Designing a nanobody against a Myxococcota carboxypeptidase regulatory-like domain-containing protein

Target sequence: MMTRWMLLILLAACGATPSPTTTPTPTPIPTQPGYLSADGTRVNAERVYVGDCAPAGSRGGCHEITLRPDGTYRNFLYDAAITGTYTIAGTTVTLTGDDPAMSEQLTLSPDGEKLGTLTLKHTAPE

Starting nanobody, numbered sequentially: DVQLQESGGGLVQAGGSLRLSCAASGSITSLIAVGWWRQAPGKEREFVARILKGRPPTLADSVKGRFTISIDSAENTLALQMNRLKPEDTAVYYCFAYRSNDYWGQGTQVTVSS

Folding the sequences together gives this model.
Amino acid sequence: MMTRWMLLILLAACGATPSPTTTPTPTPIPTQPGYLSADGTRVNAERVYVGDCAPAGSRGGCHEITLRPDGTYRNFLYDAAITGTYTIAGTTVTLTGDDPAMSEQLTLSPDGEKLGTLTLKHTAPE
Amino acid sequence: DVQLQESGGGLVQAGGSLRLSCAASGSITSLIAVGWWRQAPGKEREFVARILKGRPPTLADSVKGRFTISIDSAENTLALQMNRLKPEDTAVYYCFAYRSNDYWGQGTQVTVSS
């Protein structure tokens, strides 16, 4: 009958200083989602967000909001277009209408897939 | 969160008049756009009339001079006055509103008999 005994080694841990390693880091480039400009205020390519379409037989088709990399937008309300400029700050998109009475704010989902209740239209490049 | 309810539809003889009303659950004057669309059997839904906030009304060419769109801010309603009705005006009429979301009424039937 071979019995093996184990040696237990107790190591005393000294109180380590909680000082983190503080290597100076170059100013990082701001990190933005891949669909935003470097400063995060605009989209980096045209994006079309589509809402509900009117029932079959609608002349206007769907409600669409287009954001452009030049900072302009178009809000197509079935038969009418509202245009102006926009800016993005975090999850808030501010639409400043050419007519200020048309101005509004919408929520952009963190992944950029929703603008208000509208959903990003995906177009596969060929 | 804005609910729209149409009323005032019905059967009318050609040359007659009807007044449609649309009651809104929220302040109608705070909306960016309000209007009326219609759909005849077998046809696409078509624009009838619209008010953009702070702008004069716009009407479809087919109804100009016969229809009038207005807002009653005291009653919080959108109205469509339809005069000199024609059989071609027969359709389901829908109230429409926009502020951040689209809102549609359930529709009211207008039938113009010849």
């Amino acid at each position: 009958m071979m019995t093996r005994w184990m040696l237990l080694i107790l190591l005393a841990a000294c109180g380590a200083t909680p000082s983190p390693t503080t290597t100076p880091t170059p100013t990082p480039i701001p990190t933005q989602p891949g669909y935003l400009s470097a400063d995060g205020t605009r989209v980096n390519a045209e994006r079309v967000y589509v809402g509900d379409c009117a029932p079959a037989g609608s002349r206007g088709g769907c409600h669409e909001i287009t954001l452009r990399p030049d900072g302009t937008y178009r809000n197509f309300l079935y038969d009418a277009a509202i245009t102006g400029t926009y800016t993005i700050a975090g999850t808030t998109v501010t639409l400043t209408g050419d007519d200020p009475a048309m101005s509004e704010q919408l929520t952009l989902s963190p992944d950029g897939e929703k603008l208000g209740t509208l959903t990003l239209k995906h177009t596969a490049p060929e | 969160d804005v609910q729209l309810q149409e009323s005032g539809g019905g059967l009318v003889q050609a040359g007659g008049s009807l007044r449609l009303s649309c009651a809104a659950s929220g302040s109608i004057t705070s909306l960016i756009a309000v209007g009326w669309w219609r759909q005849a059997p077998g046809k696409e839904r078509e624009f009838v009339a619209r008010i953009l906030k702070g702008r004069p009304p716009t009407l479809a060419d087919s109804v100009k001079g016969r229809f009038t769109i207005s807002i009653d801010s005291a009653e919080n309603t959108l109205a469509l006055q339809m005069n000199r009705l024609k059989p071609e005006d027969t359709a389901v009429y829908y109230c429409f509103a926009y502020r951040s979301n689209d809102y549609w009424g359930q529709g009211t039937q207008v039938t113009v008999s010849s």

All structures and binding effects described here are computed predictions, not experimental findings.

1. Problem: Does R50K, in the binder's CDR2, leave binding intact? Solution: Yes, predicted binding is essentially untouched. R50 forms a salt bridge with target D79 and rests against A80. In a shifted pose, lysine instead meets target Y78 and hydrogen-bonds to its backbone, which may offset the lost bridge. The starting nanobody remains the parent sequence, the best design so far.

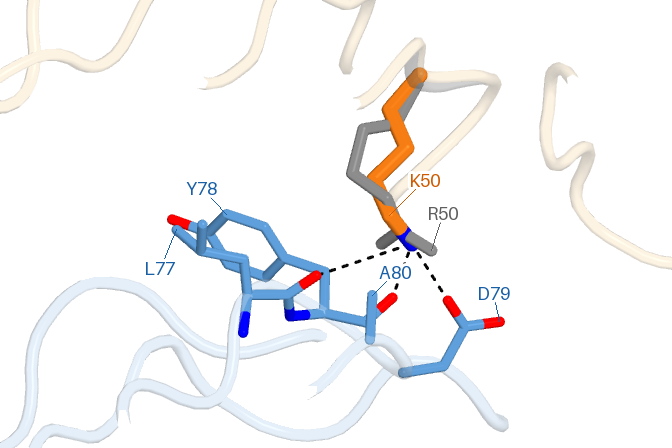
R50K, with the old binder laid onto the new pose, the old side chain gray, the new one orange and target L77, Y78, D79 and A80 blue. Each close-up shows one of several predicted models, with close polar atoms joined by dashes; the text counts only contacts that most of the models share.

2. Problem: How does the L52T/S100Y design bind compared with the parent sequence? Solution: It is predicted to bind far more weakly. In the parent, CDR2 residue L52 grazes target M102, and CDR3 residue S100 hydrogen-bonds to target E104 through both backbone and side chain. The new design cannot be placed reliably, so contacts cannot show which replacement is responsible.

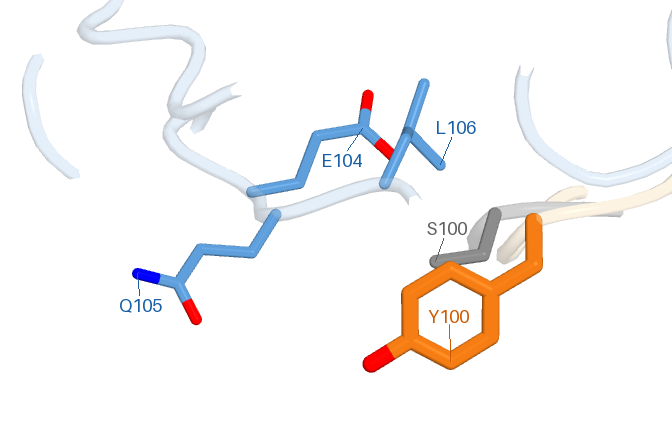
S100Y beside target E104, Q105 and L106.

3. Problem: If the N101S design were made, would it lose grip on the target? Solution: No, its modelled grip stays about the same, and the parent is kept. CDR3 residue N101 hydrogen-bonds to target T117, which the shorter serine hardly reaches. That bond appears dispensable.

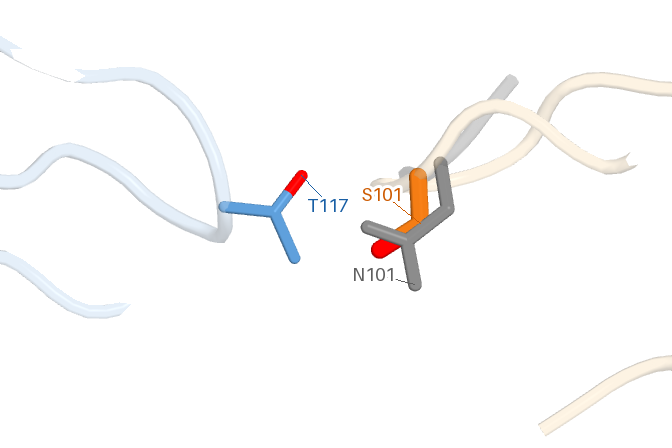
N101S beside target T117.

4. Problem: What is the verdict on F96L/N101P, both in CDR3? Solution: Unfavourable, with weaker predicted binding. Binder F96 lies against target Y78, whereas leucine only brushes it. Proline touches target T117 without the former hydrogen bond. The pose shifts, and framework residues W37 and F47 lose target D79. Either the missing aromatic ring or proline's backbone constraint could be at fault.

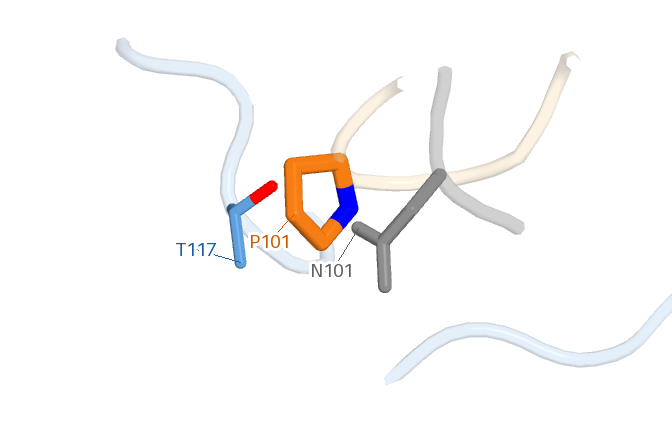
N101P beside target T117.

5. Problem: Is R55L/N101P an improvement or a regression over the parent sequence? Solution: A regression in predicted binding. CDR2 residue R55 forms a salt bridge with target D99, while uncharged leucine merely skims D99 and M102. Proline again trades the hydrogen bond to target T117 for packing, and binder S100 loses its backbone bond to target E104. Both replacements may contribute.

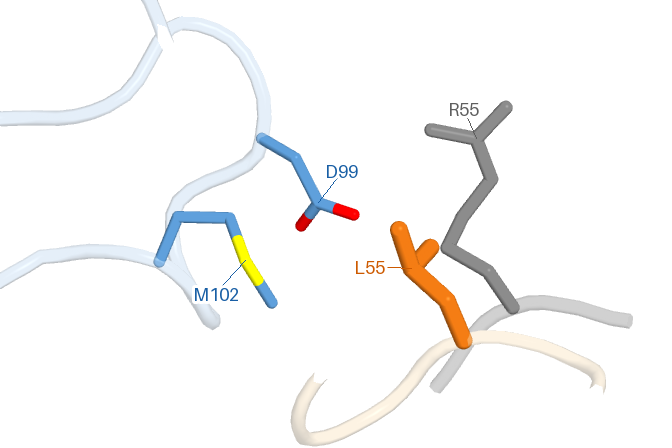
R55L beside target D99 and M102.

6. Problem: Gain, loss or no change from Y98R? Solution: A large predicted loss. In CDR3, Y98 nestles against target H63, L77 and E104 and hydrogen-bonds to N75 and E104. The arginine design yields no dependable pose. Positive charge might seem suited to target E104, but the site probably favours tyrosine's flat ring and hydroxyl.

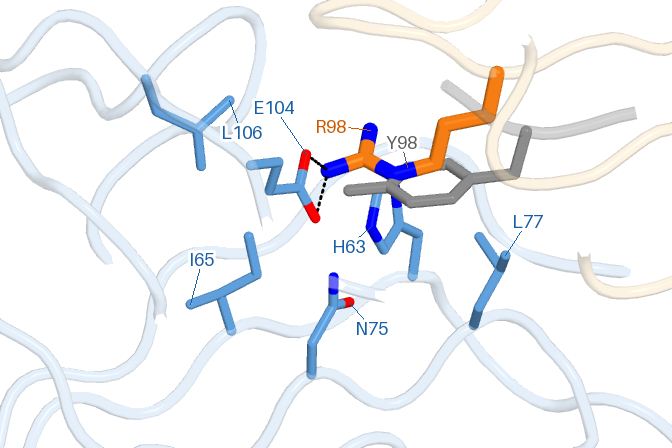
Y98R among target H63, N75, L77 and E104.

7. Problem: Does I32Y/R55Y leave binding intact? Solution: No, it is predicted to impair binding. CDR1 residue I32 contacts target M102 and E104. Tyrosine keeps both and adds target S103, hydrogen-bonding to its backbone. Binder Y55, however, gives up the bridge to target D99 and finds no stable partner, and the pose shifts. The losses apparently outweigh the new contacts.

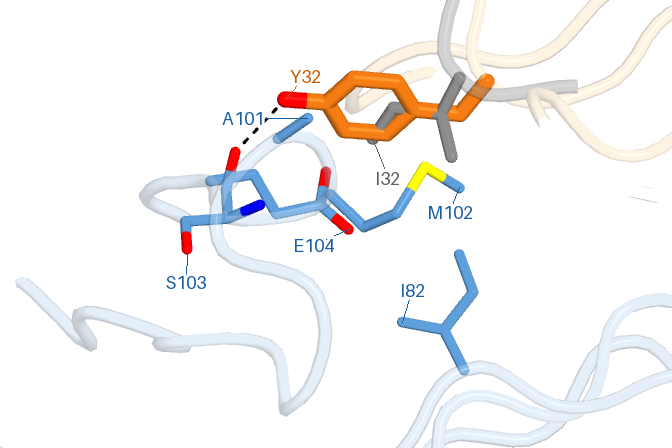
I32Y beside target M102, S103 and E104.

8. Problem: How does L52H/F96Y bind relative to the parent sequence? Solution: It is expected to bind more weakly. Histidine exchanges a faint contact with target M102 for packing against L77 and A80, while binder Y96 still meets target Y78. The pose moves, separating binder W37 and F47 from target D79 and bringing binder D102 near target D52. Repulsion between those acids may add to the cost, though neither replacement can be singled out.

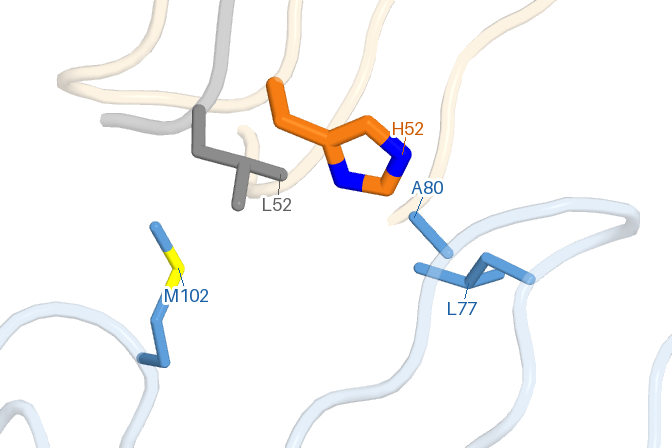
L52H beside target L77, A80 and M102.

9. Problem: Would an L31M/R55K design lose grip on the target? Solution: No, its predicted grip tightens, and it becomes the parent sequence. CDR1 position 31 makes no lasting target contact before or after, and lysine preserves the salt bridge to target D99. Elsewhere contacts are only lost, including the bond from binder N101 to target T117, so they do not explain the gain.

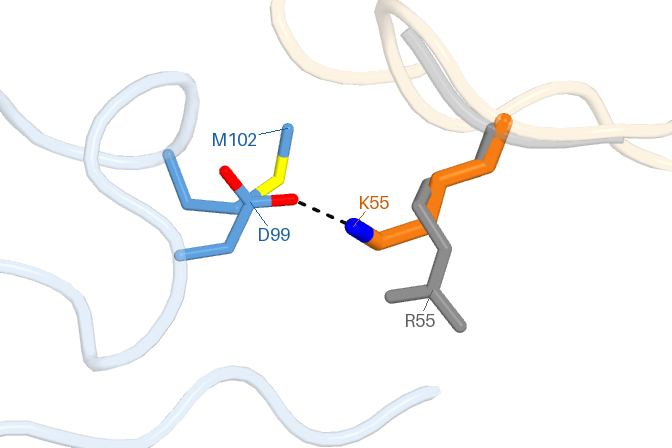
R55K beside target D99 and M102.

10. Problem: What is the verdict on T29S/A33M, both in CDR1? Solution: Favourable: predicted binding improves, and both replacements are carried forward. Position 29 has no consistent target contact either way. Binder A33 scarcely reaches target L77, but the longer methionine settles against it. Added hydrophobic packing is a plausible cause, although A33M is not tested alone.

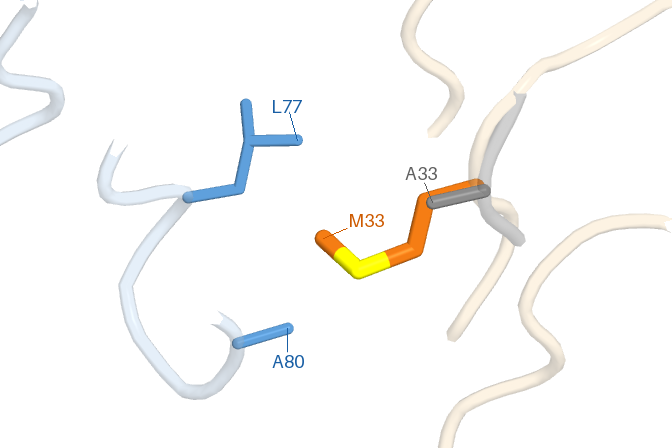
A33M beside target L77 and A80.

11. Problem: Is S100K an improvement or a regression over the parent sequence? Solution: A predicted improvement, and this design becomes the new parent. Lysine retains the backbone hydrogen bond to target E104, gives up serine's bond to the backbone of target Q105, and lies against L106. Its long hydrocarbon stem probably suits that nonpolar side chain.

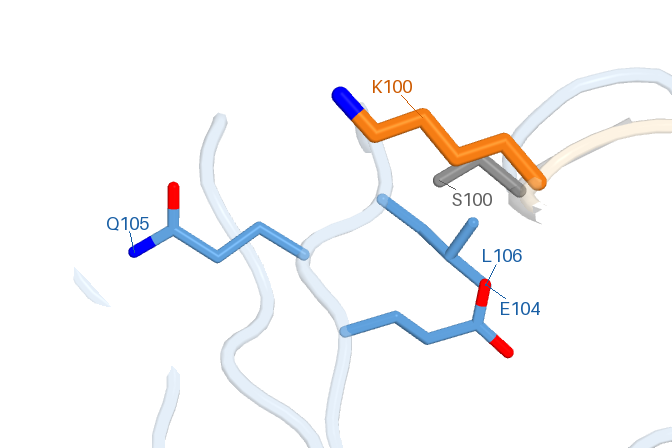
S100K beside target E104, Q105 and L106.

12. Problem: Gain, loss or no change from I32F/R50H? Solution: A large loss in modelled binding. Phenylalanine keeps target M102 and E104 and adds I82 and S103. Histidine, shorter and mostly uncharged, touches target D79 without arginine's salt bridge, and binder K55 also loses its bridge to target D99. The extra packing seems unable to make up for these charge pairs, though the larger ring may itself be a burden.

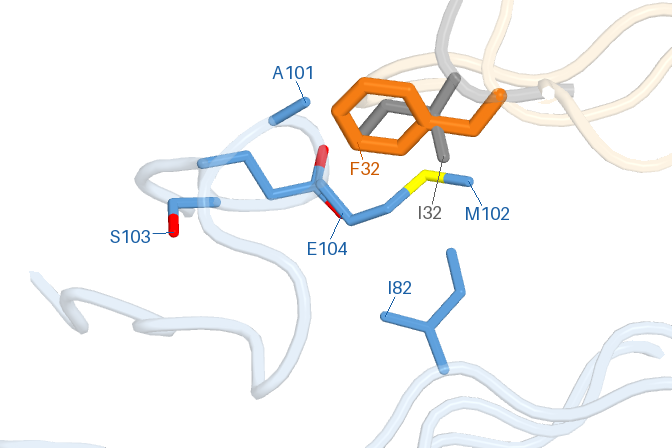
I32F beside target I82, M102, S103 and E104.

13. Problem: Does M33L/Y98T leave binding intact? Solution: No, it severely impairs predicted binding. Leucine reaches target L77 as methionine does. Threonine also touches L77 but lacks tyrosine's contacts with target H63, N75 and E104, and binder K100 lets go of target E104 and L106. These losses point to Y98T, without clearing M33L.

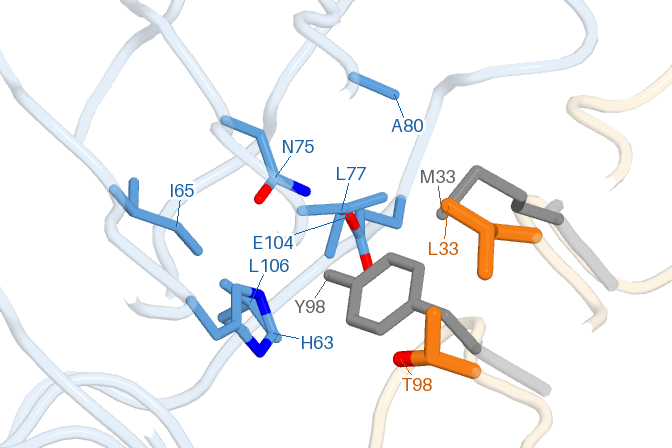
M33L/Y98T among target H63, N75, L77, A80 and E104.

14. Problem: How does the R50I design bind compared with the parent sequence? Solution: It is predicted to bind more weakly. Isoleucine loses the salt bridge to target D79 and only grazes A80, while binder D102 loses hold of target Y78. Since lysine is tolerated in design 1 without that bridge, the position seems to favour a long, positive side chain able to make some polar contact.

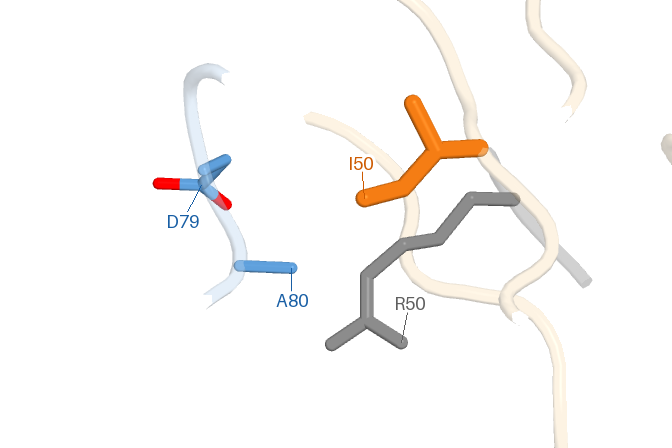
R50I beside target D79 and A80.

15. Problem: If Y98L/D102E were made, would it lose grip on the target? Solution: Yes, its grip is expected to loosen greatly. In the parent, Y98 bonds to target N75 and E104, while D102, also in CDR3, fits against target H63 and Y78 and hydrogen-bonds to both. Leucine removes the ring and hydroxyl, and glutamate lengthens the acid. No trustworthy pose emerges, and their effects cannot be separated.

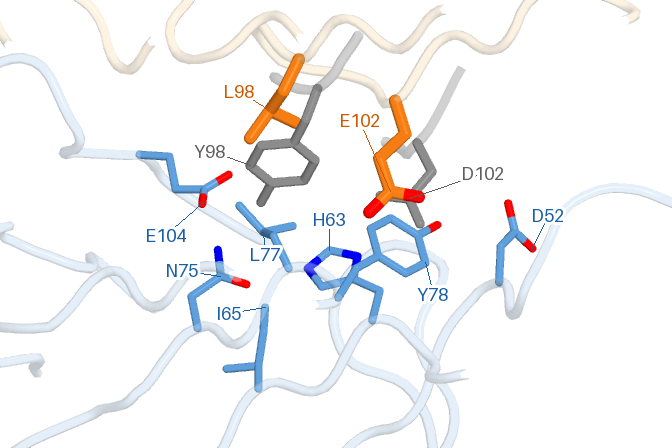
Y98L/D102E among target H63, N75, L77, Y78 and E104.

16. Problem: What is the verdict on K55R/Y98F? Solution: Unfavourable, with far weaker predicted binding. Arginine, the starting residue, keeps the bridge to target D99. Phenylalanine still sits against target H63, L77 and E104 but cannot hydrogen-bond to N75 or E104. The missing hydroxyl is the likelier cause, although K55R may also undo some of the gain from design 9.

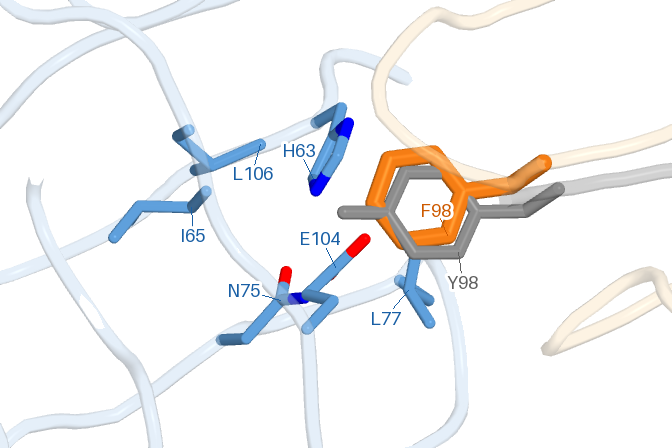
Y98F among target H63, N75, L77 and E104.

17. Problem: Is K100I an improvement or a regression? Solution: Neither; its predicted binding is on par, and the parent keeps lysine. Isoleucine preserves both the backbone bond to target E104 and the contact with L106. This suggests that nonpolar packing matters more here than positive charge.

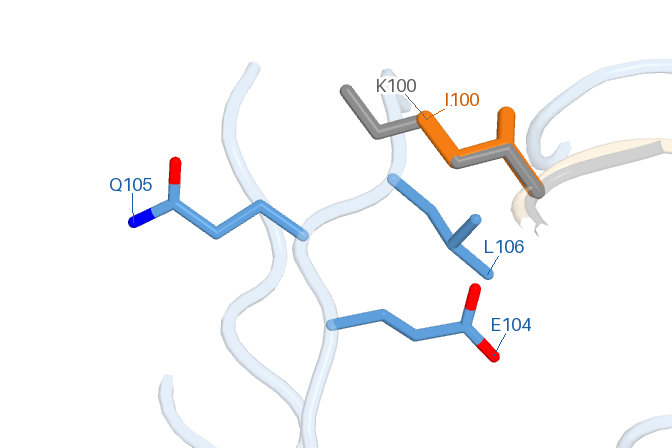
K100I beside target E104, Q105 and L106.

18. Problem: Gain, loss or no change from R50T/R99P? Solution: A large predicted loss. Threonine replaces the salt bridge to target D79 with a hydrogen bond. In CDR3, R99 brushes target E104, whereas proline has no regular partner. Binder K100 also loses its backbone bond to target E104, and binder D102 parts from target H63. Proline may distort the loop, compounding the lost charge at position 50.

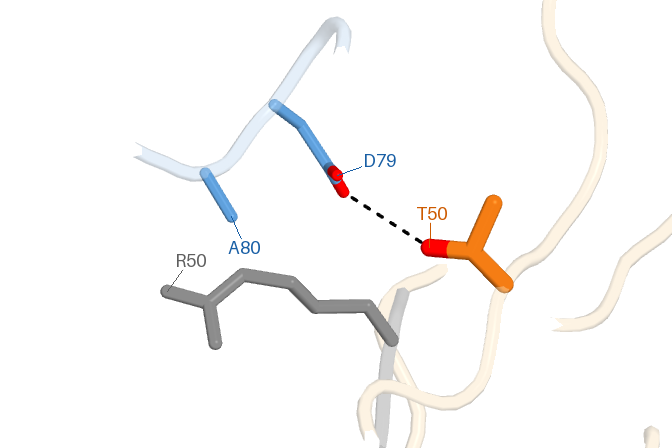
R50T beside target D79 and A80.

The best overall is design 11, which carries T29S/L31M/A33M/R55K/S100K. Its interface is modelled with confidence, and it is predicted to bind far better than the starting nanobody.

Final sequence: DVQLQESGGGLVQAGGSLRLSCAASGSISSMIMVGWWRQAPGKEREFVARILKGKPPTLADSVKGRFTISIDSAENTLALQMNRLKPEDTAVYYCFAYRKNDYWGQGTQVTVSS

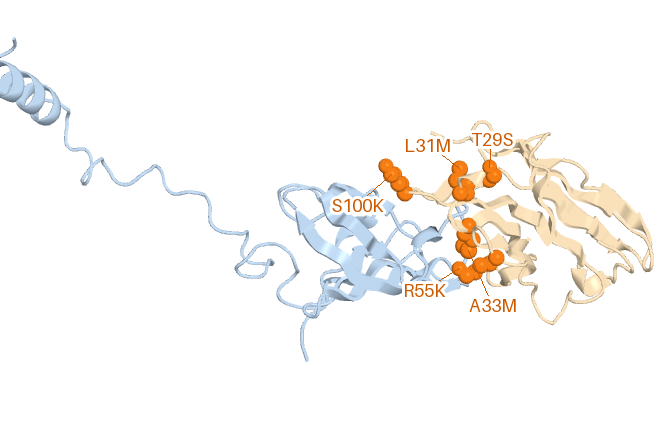
The final complex, with the target pale blue, the binder pale orange and side chains that differ from the start as orange spheres.

The predictions favour a CDR3 with tyrosine at 98, offering a ring to target H63 and L77 and a hydroxyl to N75 and E104. Position 100 benefits from a side chain that reaches target L106, whether lysine or isoleucine, while 101 tolerates serine. The best design also keeps D102 bonded to target H63 and Y78, and surrounds that tyrosine with binder aromatics W37, F96 and W104, though none of these positions is varied alone.

In CDR2, the predictions favour long, positive side chains at 50 and 55, near target D79 and D99. In CDR1, they favour isoleucine at 32 against target M102 and methionine at 33 against target L77.

The changes they discourage are replacing Y98 and removing the charge at 50 or 55. Designs with proline at 99 or 101, an aromatic residue at 32 or 100, or a polar residue at 52 also fare worse, but each carries another replacement, so those warnings are less certain.